Editing an antibody Fv against a Bacillota HIT family protein

The target is a HIT family protein from Bacillota: MKTDPNCVFCQKTEADYIVENELAASFLDFYPVSKGHTLIIPKRHVRQIWDVTAEERKAIWDLIEQNKAILDEKCHPDGYNVTINSGAAAGQSVFHCHIHLIPRYWSEDPQRKPVPAQYLIPNKRPQFKGMD

The starting Fv, numbered sequentially along each chain: VH: EVQLQQSGPELVQPGASVKISCKTSGYVFNAYYIHWVKQSHGKSLEWIGGIFYVFDKISYKQSFKDKATLTVDKSSSTAYMELNSLTSEDSAVYYCATARLLYWGQGTLVTVSA VL: DILLTQSPAILSVSPGERVSFSCRASQSIRRNLHWFQQRINGSPRLLIEYANRLQSGIPSRFSGSGSGTDFTLTINSVESEDIADYYCQQGHSNPLTFGSGTKLEIK

Co-folded model of the target and the binder:
């Protein structure tokens, strides 16, 4: 399975994983937007969602569902964002395909502003300024 | 600045138990594993285990499975480590750390003496 | 468990000299090797993650290299504030493990 030694996501192992299957794995986002914010990746090093195989898409979606089920049980989110930033212009900063699963809660700080940048302008995460 | 505030030094008798606390912000507590690390005087660092309550993930180094118990109090954003059946070999500084060991507490000195 | 062997145990150098710290893993850990500094009476401080990624706020005189089993931390020009113990740590598999450390002395 192809990996890139310069890719930090390629360094992830079962020590980091929340759930995994043959082709995909999930782990905690290092700059989380919310409690339980996770990333789901293909284990193979591919840059964007367009480069995954049909089998990898199925494996990724299965893990999204497994992660969501765990989060539903443990955290009771009020909703989810499922987002894929493909390309630098769309805010992709690590060029290993990754899907954000972001639980959302009505109890989140009302003064927290989602930076429109996570949807329109590359690479700023609106909720965690102290870790940038 | 992320801060992990640990409880103060402990002087305890052999055979006793001690419970060390590690308090942080609610954001950090909800975002990352809390790891515990032992450092005996003049020796290297030894990972004890880690806990992330959001996914009910708790792991221990095998040698600590019967020695340490990791718990949390969600309402106070505080992680705990309890060490049982203390011996002189347990005398050390104990650290909590989080965010892939980027942020460390100040350490808690445990001294086990007769 | 993955053993990390650091050498030498003590490095004694003059200010301004270039110094290198060695860390060898008992099996391949790809690039999942991290470097820490610990000054006397201080907590460990992350310097480098994933072999060569310098942490924010760490002086550029620090650098890291290596992959697989052999890793190096380098200080290009040692300063007096660099007196400390240096540890490597692997995140490849549980249990997480640290090397035995290298003490840096400056003369």
């Amino acid at each position: 399975m192809k990996t890139d030694p310069n890719c930090v996501f390629c360094q992830k192992t079962e020590a980091d994983y929340i759930v995994e299957n043959e082709l995909a794995a999930s782990f905690l986002d290092f700059y989380p937007v919310s409690k339980g914010h996770t990333l789901i990746i293909p284990k193979r090093h591919v840059r964007q969602i367009w480069d995954v195989t049909a089998e990898e898409r199925k494996a990724i979606w299965d893990l999204i569902e497994q992660n969501k089920a765990i989060l539903d049980e443990k955290c009771h989110p009020d909703g989810y964002n499922v987002t894929i930033n493909s390309g630098a212009a769309a805010g992709q900063s690590v060029f290993h395909c990754h899907i954000h699963l972001i639980p959302r809660y009505w109890s989140e700080d009302p003064q927290r502003k989602p930076v429109p940048a996570q949807y329109l302008i590359p690479n700023k995460r609106p909720q965690f300024k102290g870790m940038d | 600045e992320v801060q992990l505030q640990q409880s103060g030094p402990e002087l305890v008798q052999p055979g006793a138990s001690v419970k060390i606390s590690c308090k942080t912000s609610g954001y950090v507590f909800n975002a990352y594993y809390i790891h515990w690390v032992k450092q005996s005087h003049g020796k290297s660092l030894e990972w004890i285990g880690g806990i992330f309550y959001v996914f009910d993930k708790i792991s221990y180094k095998q040698s600590f499975k019967d020695k340490a118990t990791l718990t949390v109090d969600k309402s106070s954003s505080t992680a705990y480590m309890e060490l049982n059946s203390l011996t002189s070999e347990d005398s050390a500084v104990y650290y909590c750390a989080t965010a892939r060991l980027l942020y460390w507490g100040q350490g808690t000195l445990v001294t086990v003496s007769a | 468990d993955i053993l990390l062997t650091q050498s030498p145990a003590i490095l004694s150098v003059s200010p301004g000299e270039r110094v290198s710290f060695s860390c060898r893993a008992s099996q391949s850990i790809r690039r999942n090797l991290h470097w820490f500094q610990q000054r006397i009476n201080g907590s460990p401080r992350l310097l480098i993650e994933y072999a060569n990624r310098l942490q924010s706020g760490i002086p550029s005189r620090f650098s890291g290299s290596g992959s697989g089993t052999d890793f190096t931390l380098t200080i290009n020009s040692v300063e007096s504030e660099d007196i400390a113990d240096y540890y490597c740590q692997q995140g490849h598999s549980n249990p997480l493990t640290f090397g035995s450390g290298t003490k840096l002395e400056i003369k």

All structures and outcomes here are computed rather than measured, and real binding may differ.

What happens if the starting design takes heavy-chain F29→Y and light-chain H92→Y? F29 has no steady target contact, while H92 rests against target T13 and hydrogen-bonds to it through its own backbone.

Prediction: Affinity falls sharply, and the model cannot place the Fv reliably. Tyrosine may crowd T13, though either edit could be responsible. The start remains the running best.

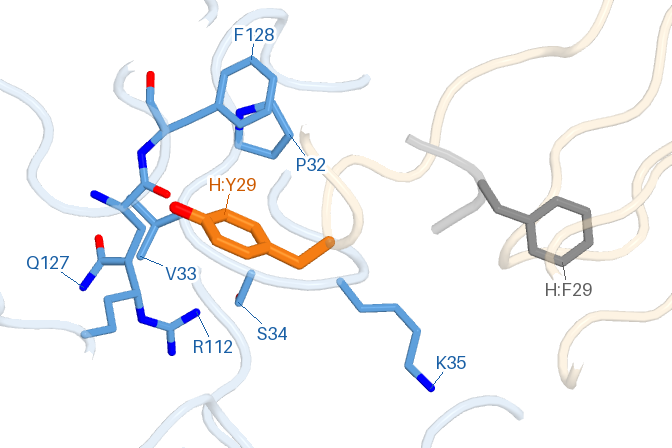
Heavy-chain F29→Y is overlaid on the earlier pose near target P32 to K35, with the old side chain gray, the new orange and the target blue. In every panel, a dashed line is a polar contact in that particular model; only those that persist from model to model count as bonds in the text.

How does a design with heavy-chain F55→L and A99→F fare? F55 sits among target I18, L28, T38, I70 and L71, and A99 touches target F30.

Prediction: Affinity drops steeply, with no dependable pose, so both edits are discarded. Leucine may underfill that largely hydrophobic patch, and a ring may not fit where alanine sat.

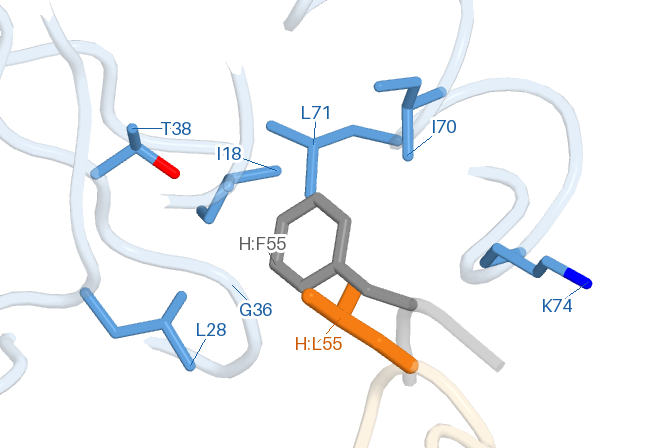
Heavy-chain F55→L is shown with target I18, L28, I70 and L71.

What about heavy-chain Y53→Q with light-chain R53→F? The tyrosine only grazes target K35, and the arginine lies against target V8.

Prediction: The pair brings a large fall in affinity and an uncertain pose, and is dropped. Phenylalanine ought to suit a valine neighbor, so these contacts do not readily explain the loss.

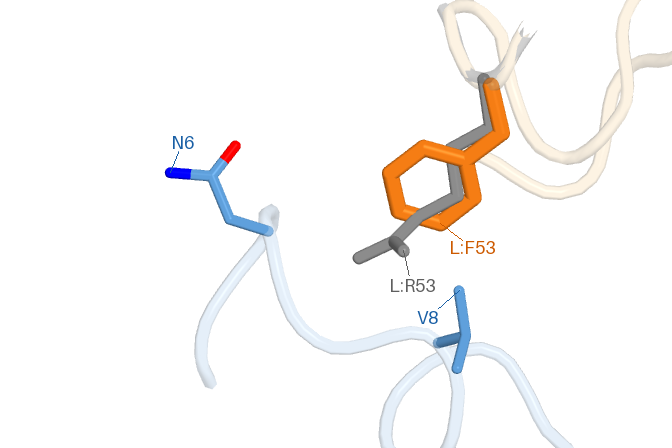
Light-chain R53→F is overlaid on the earlier pose beside target N6 and V8.

Where do heavy-chain R100→Y and light-chain N94→P lead? R100 leans on target F30 but sits near the like charge of target K12. N94 brushes target A15.

Prediction: Affinity falls far below the running best, which stands, and no convincing pose emerges. Any relief from repulsion may be outweighed by a poorly fitting ring or by proline constraining CDR-L3.

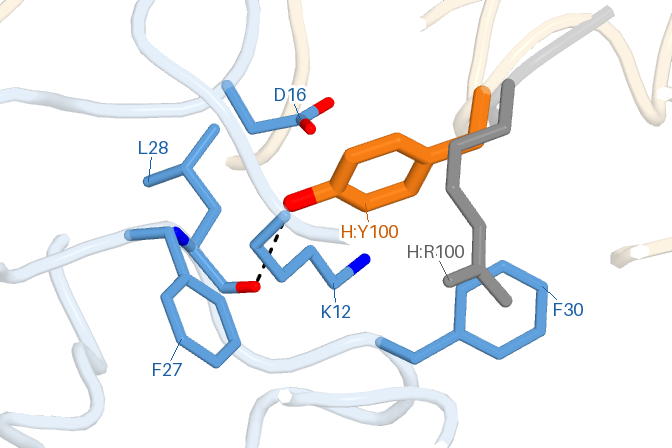
Heavy-chain R100→Y is shown near target K12 and F30.

Suppose the edits are heavy-chain Y103→L and light-chain R53→N. What follows, given that Y103 makes no lasting target contact and R53 meets target V8?

Prediction: Affinity declines greatly, the placement is unreliable, and neither edit stays. Both replacements of R53 lose its long, charged side chain, which may matter, but neither is tested alone.

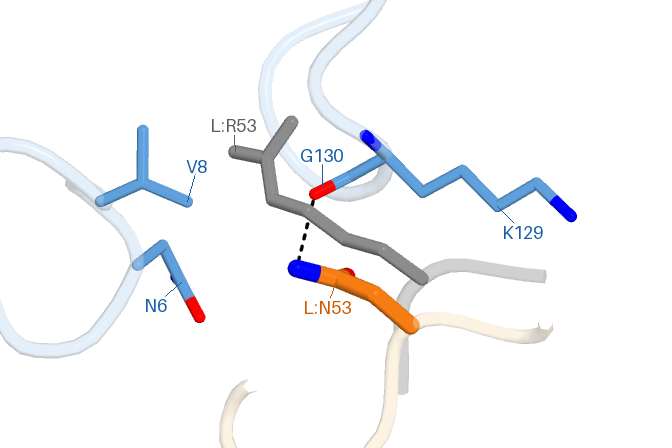
Light-chain R53→N is shown near target N6 and V8.

What do heavy-chain V54→G and L102→T do? V54 contacts target K35 and C75, while L102 just reaches target F30.

Prediction: They lower affinity substantially, leave the pose unresolved and are set aside. Glycine removes a nonpolar contact and may loosen CDR-H2 right beside F55.

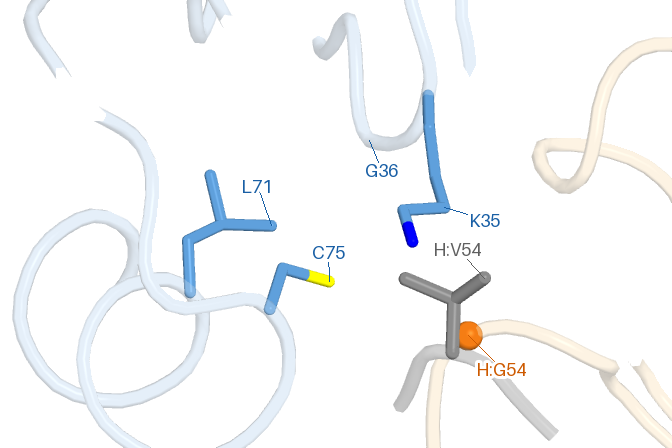
Heavy-chain V54→G is overlaid on the earlier pose near target K35 and C75.

How do heavy-chain Y33→Q and R100→Q compare with the running best? Y33 rests on target L28, and R100 on target F30, close to K12.

Prediction: Affinity is much lower and the pose doubtful, so nothing carries forward. Glutamine may cover these hydrophobic residues less well than an aromatic ring or a long arginine.

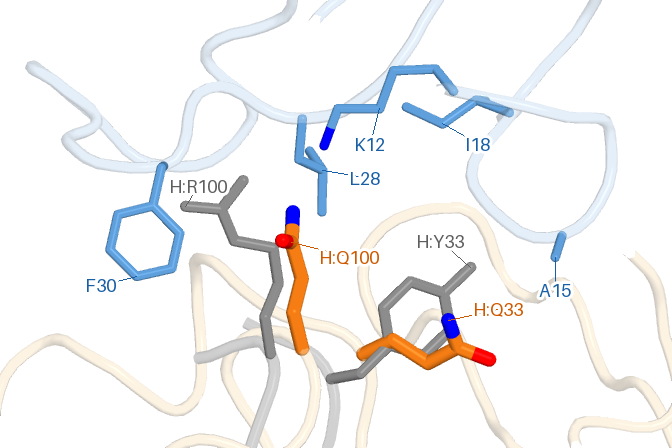
Heavy-chain Y33→Q and R100→Q are shown with target K12, L28 and F30.

What comes of heavy-chain D56→A and light-chain N32→S? D56 forms a salt bridge with target K74, and N32 hydrogen-bonds to the backbone of target Q11.

Prediction: Affinity falls heavily, without a trustworthy pose, and the pair is rejected. Alanine cannot pair with lysine, and serine may be too short to reach Q11.

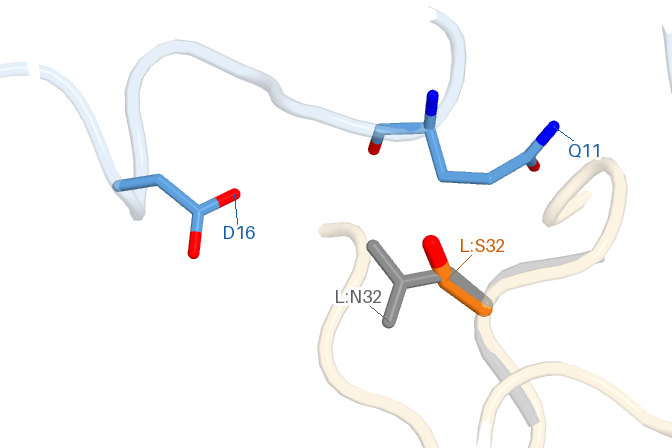
Light-chain N32→S is overlaid on the earlier pose near target Q11 and D16.

What is the effect of heavy-chain Y103→V and light-chain I29→A? Y103 has no persistent target partner, and I29 only skims target Q11.

Prediction: A large drop in affinity and an unsettled pose leave the start in place. Target contacts explain little here, although these side chains may support their loops from within.

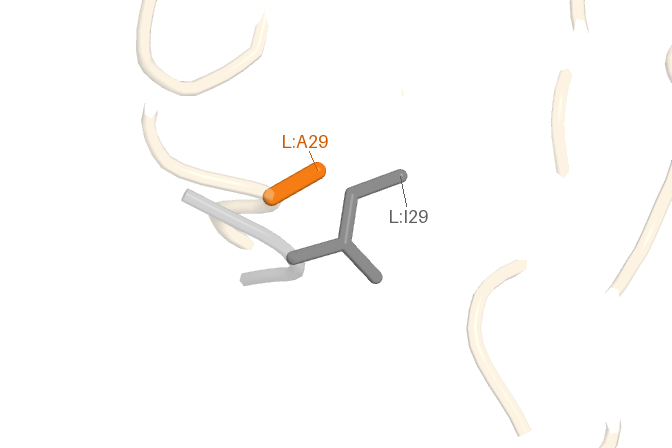
Light-chain I29→A is shown, with no target residue close enough to draw.

And light-chain Y50→W with G91→D? Y50 lies against target V8 and Q11 and hydrogen-bonds to K12. G91 lightly touches target T13 and D16.

Prediction: Affinity falls a long way, the Fv finds no reliable position, and both edits go. Tryptophan lacks the tyrosine hydroxyl, and the added aspartate may repel target D16.

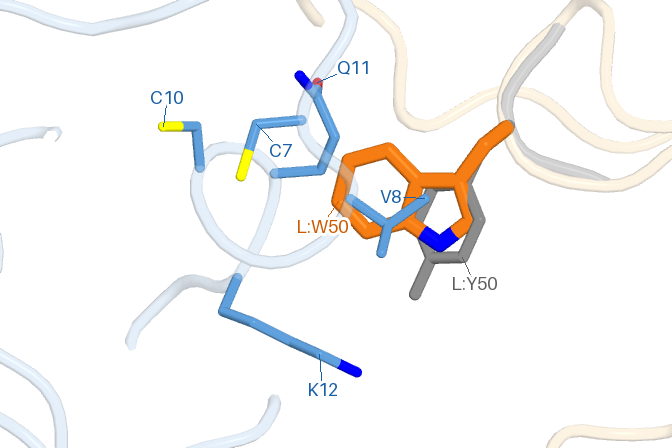
Light-chain Y50→W is overlaid on the earlier pose near target V8, Q11 and K12.

What results from heavy-chain R100→T and light-chain R31→N? R100 contacts target F30. R31 touches target P5 and Q11, hydrogen-bonding to the P5 backbone and, through its own backbone, to Q11.

Prediction: The design loses much affinity and any clear pose, and is not kept. Both positions may need reach or positive charge. No replacement for R100 has helped, though each comes with another edit.

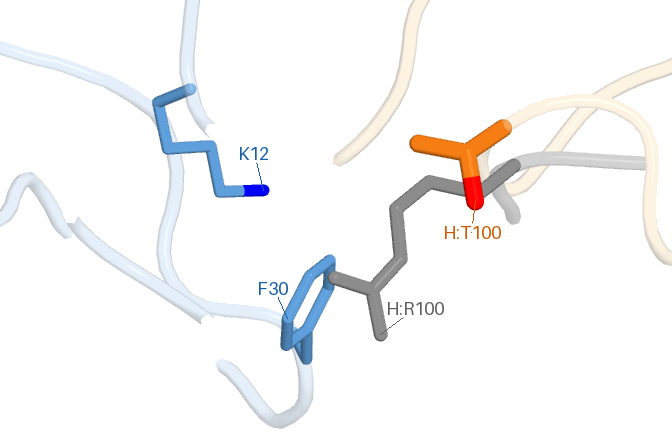
Heavy-chain R100→T is shown beside target K12 and F30.

How do the neighboring heavy-chain edits V54→D and F55→L work together? V54 meets target K35 and C75, and F55 occupies the patch around target I18, L28, I70 and L71.

Prediction: Affinity is sharply reduced and the pose uncertain, so the running best holds. Aspartate could pair with K35, but partly burying its charge beside a smaller leucine may cost more.

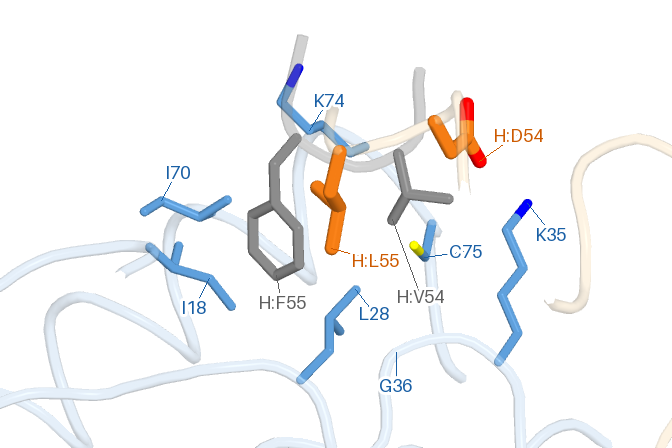
Heavy-chain V54→D and F55→L are shown with target I18, L28, K35 and C75.

What if heavy-chain F55→L is paired with heavy-chain Y33→F? Both original rings contact target L28, and F55 also reaches the surrounding hydrophobic residues.

Prediction: Affinity plunges, no firm pose appears, and the edits are abandoned. Y33→F removes only a hydroxyl, so suspicion rests on F55→L, which accompanies a large loss each time, though never alone.

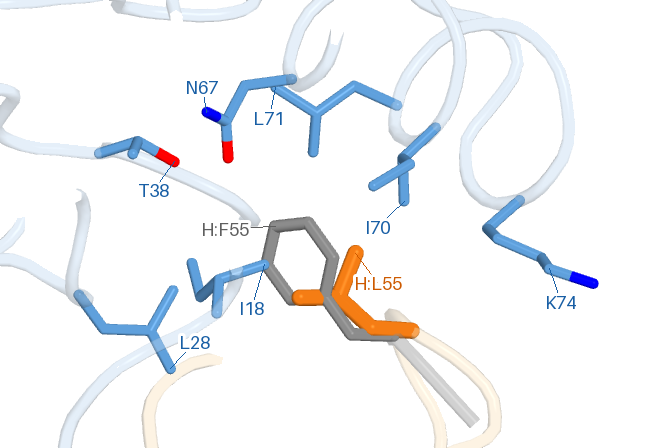
Heavy-chain F55→L is shown among target I18, L28, T38, I70 and L71.

What changes with heavy-chain F52→R and light-chain R30→Q? F52 sits against target L28, and R30 hydrogen-bonds to the backbone of target C10.

Prediction: Affinity falls markedly, with the placement in doubt, and neither edit is retained. Arginine brings charge to a hydrophobic surface, while glutamine may not reach C10.

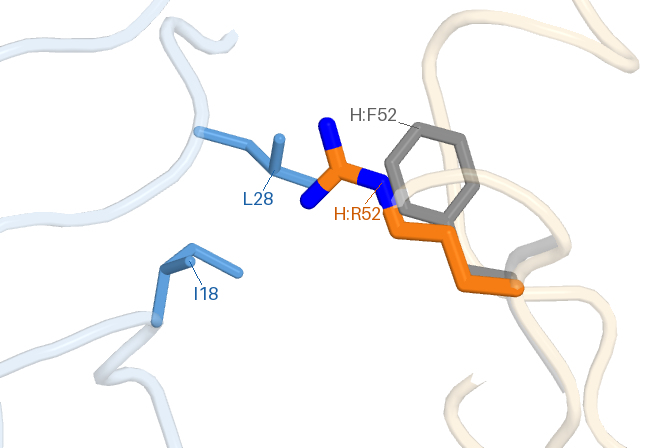
Heavy-chain F52→R is overlaid on the earlier pose near target I18 and L28.

How does the Fv respond to heavy-chain Y33→A and light-chain S93→R? Y33 contacts target L28, and S93 grazes target T13 and A15.

Prediction: Affinity falls, though less drastically, and the pose is again unreliable. Alanine may leave a gap, or arginine may crowd the target loop. The start is still the running best.

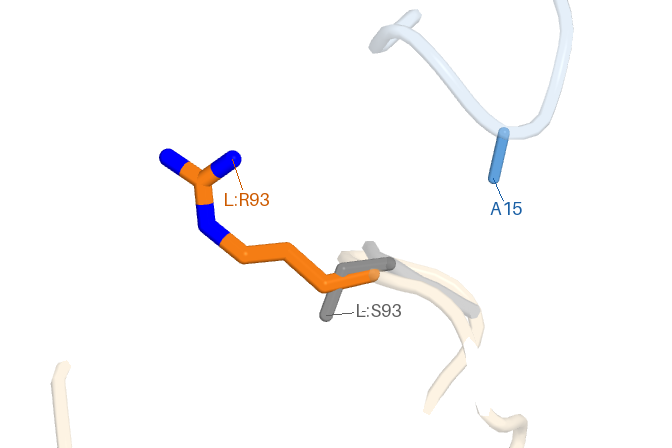
Light-chain S93→R is shown near target A15.

What do heavy-chain F52→M and light-chain R31→K bring? F52 touches target L28, while R31 touches and hydrogen-bonds to target P5 and Q11.

Prediction: Affinity rises, and this design becomes the running best. M52 reaches both I18 and L28. K31 gives up P5 for a hydrogen bond to target N6 and keeps its backbone bond to Q11. Heavy-chain K57 gains a bond to the target Y17 backbone. Meanwhile, heavy-chain Y32 loses its bond to target F30, and heavy-chain Y33 and V54 lose contact with target L28 and K35, respectively.

Flexible, nonpolar methionine probably suits this patch better than the arginine tried earlier, and lysine keeps a length and charge that asparagine lacks. The gain cannot be assigned to either edit alone.

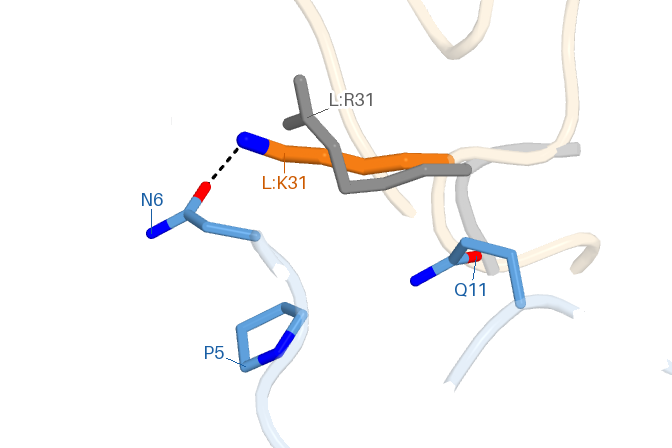
Light-chain R31→K is shown with target P5, N6 and Q11.

On this running best, what do heavy-chain F29→Y and Y32→Q do? F29 has no steady target contact, and Y32 rests against target P32.

Prediction: Affinity climbs, and both edits are kept. Y29 lies along target P32, V33, S34 and K35. Q32 hydrogen-bonds to the backbone of target S34 and G36 and touches K35. Heavy-chain Y27 gains a bond to the target P32 backbone, and heavy-chain V54 regains K35.

Glutamine's amide suits exposed backbone, and removing the ring at position 32 may let Y29 settle against this loop. F29→Y also appears in the first design, where predicted affinity falls, so any benefit seems to depend on the accompanying edits.

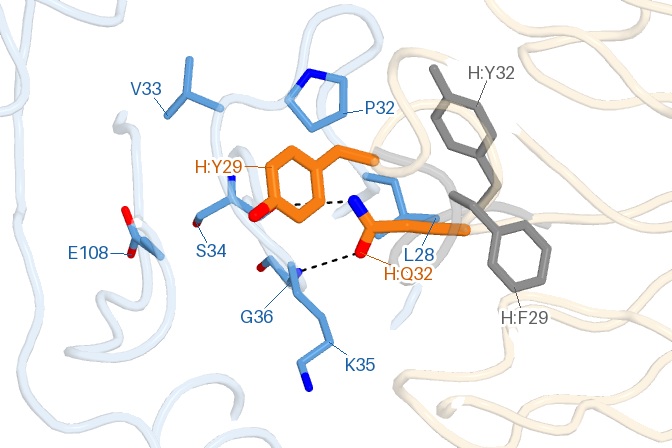
Heavy-chain F29→Y and Y32→Q are shown along target P32, V33, S34, K35 and G36.

The best design overall carries heavy-chain F29→Y, Y32→Q and F52→M with light-chain R31→K. Its interface is modelled confidently, and its predicted affinity is far above that of the start.

Its sequence is: VH: EVQLQQSGPELVQPGASVKISCKTSGYVYNAQYIHWVKQSHGKSLEWIGGIMYVFDKISYKQSFKDKATLTVDKSSSTAYMELNSLTSEDSAVYYCATARLLYWGQGTLVTVSA VL: DILLTQSPAILSVSPGERVSFSCRASQSIRKNLHWFQQRINGSPRLLIEYANRLQSGIPSRFSGSGSGTDFTLTINSVESEDIADYYCQQGHSNPLTFGSGTKLEIK

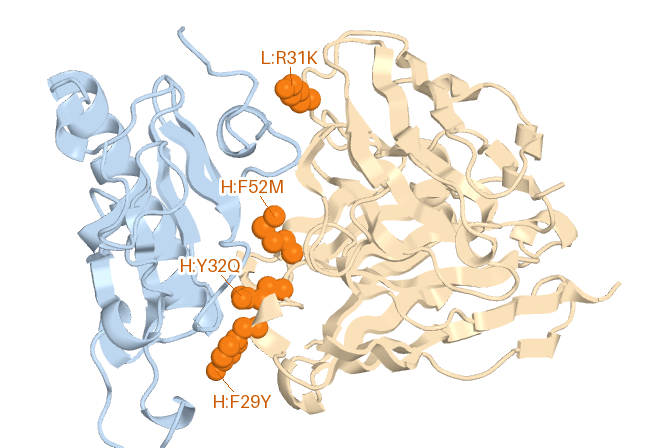
The final complex shows the target in pale blue, the binder in pale orange and the changed side chains as orange spheres.

What, then, does this target want? At its hydrophobic patch of I18, L28, I70 and L71, the predictions favor aromatic heavy-chain F55 and flexible, nonpolar M52, with acidic D56 pairing with target K74. Along the target loop from P32 to G36, they favor heavy-chain Y27 and Y29 for ring contacts, Q32 for backbone hydrogen bonds and V54 against target K35. Heavy-chain R100 appears worth keeping against target F30, despite the nearby K12.

Along target N6 to T13, the predictions favor light-chain hydrogen-bonding residues, namely R30, K31, N32, Y50 and H92, with R53 against target V8. They disfavor shrinking heavy-chain F55, putting charge against the hydrophobic patch, shortening the polar contacts and trimming possible loop supports. Because every edit is tested in a pair, these preferences remain inferences about individual positions.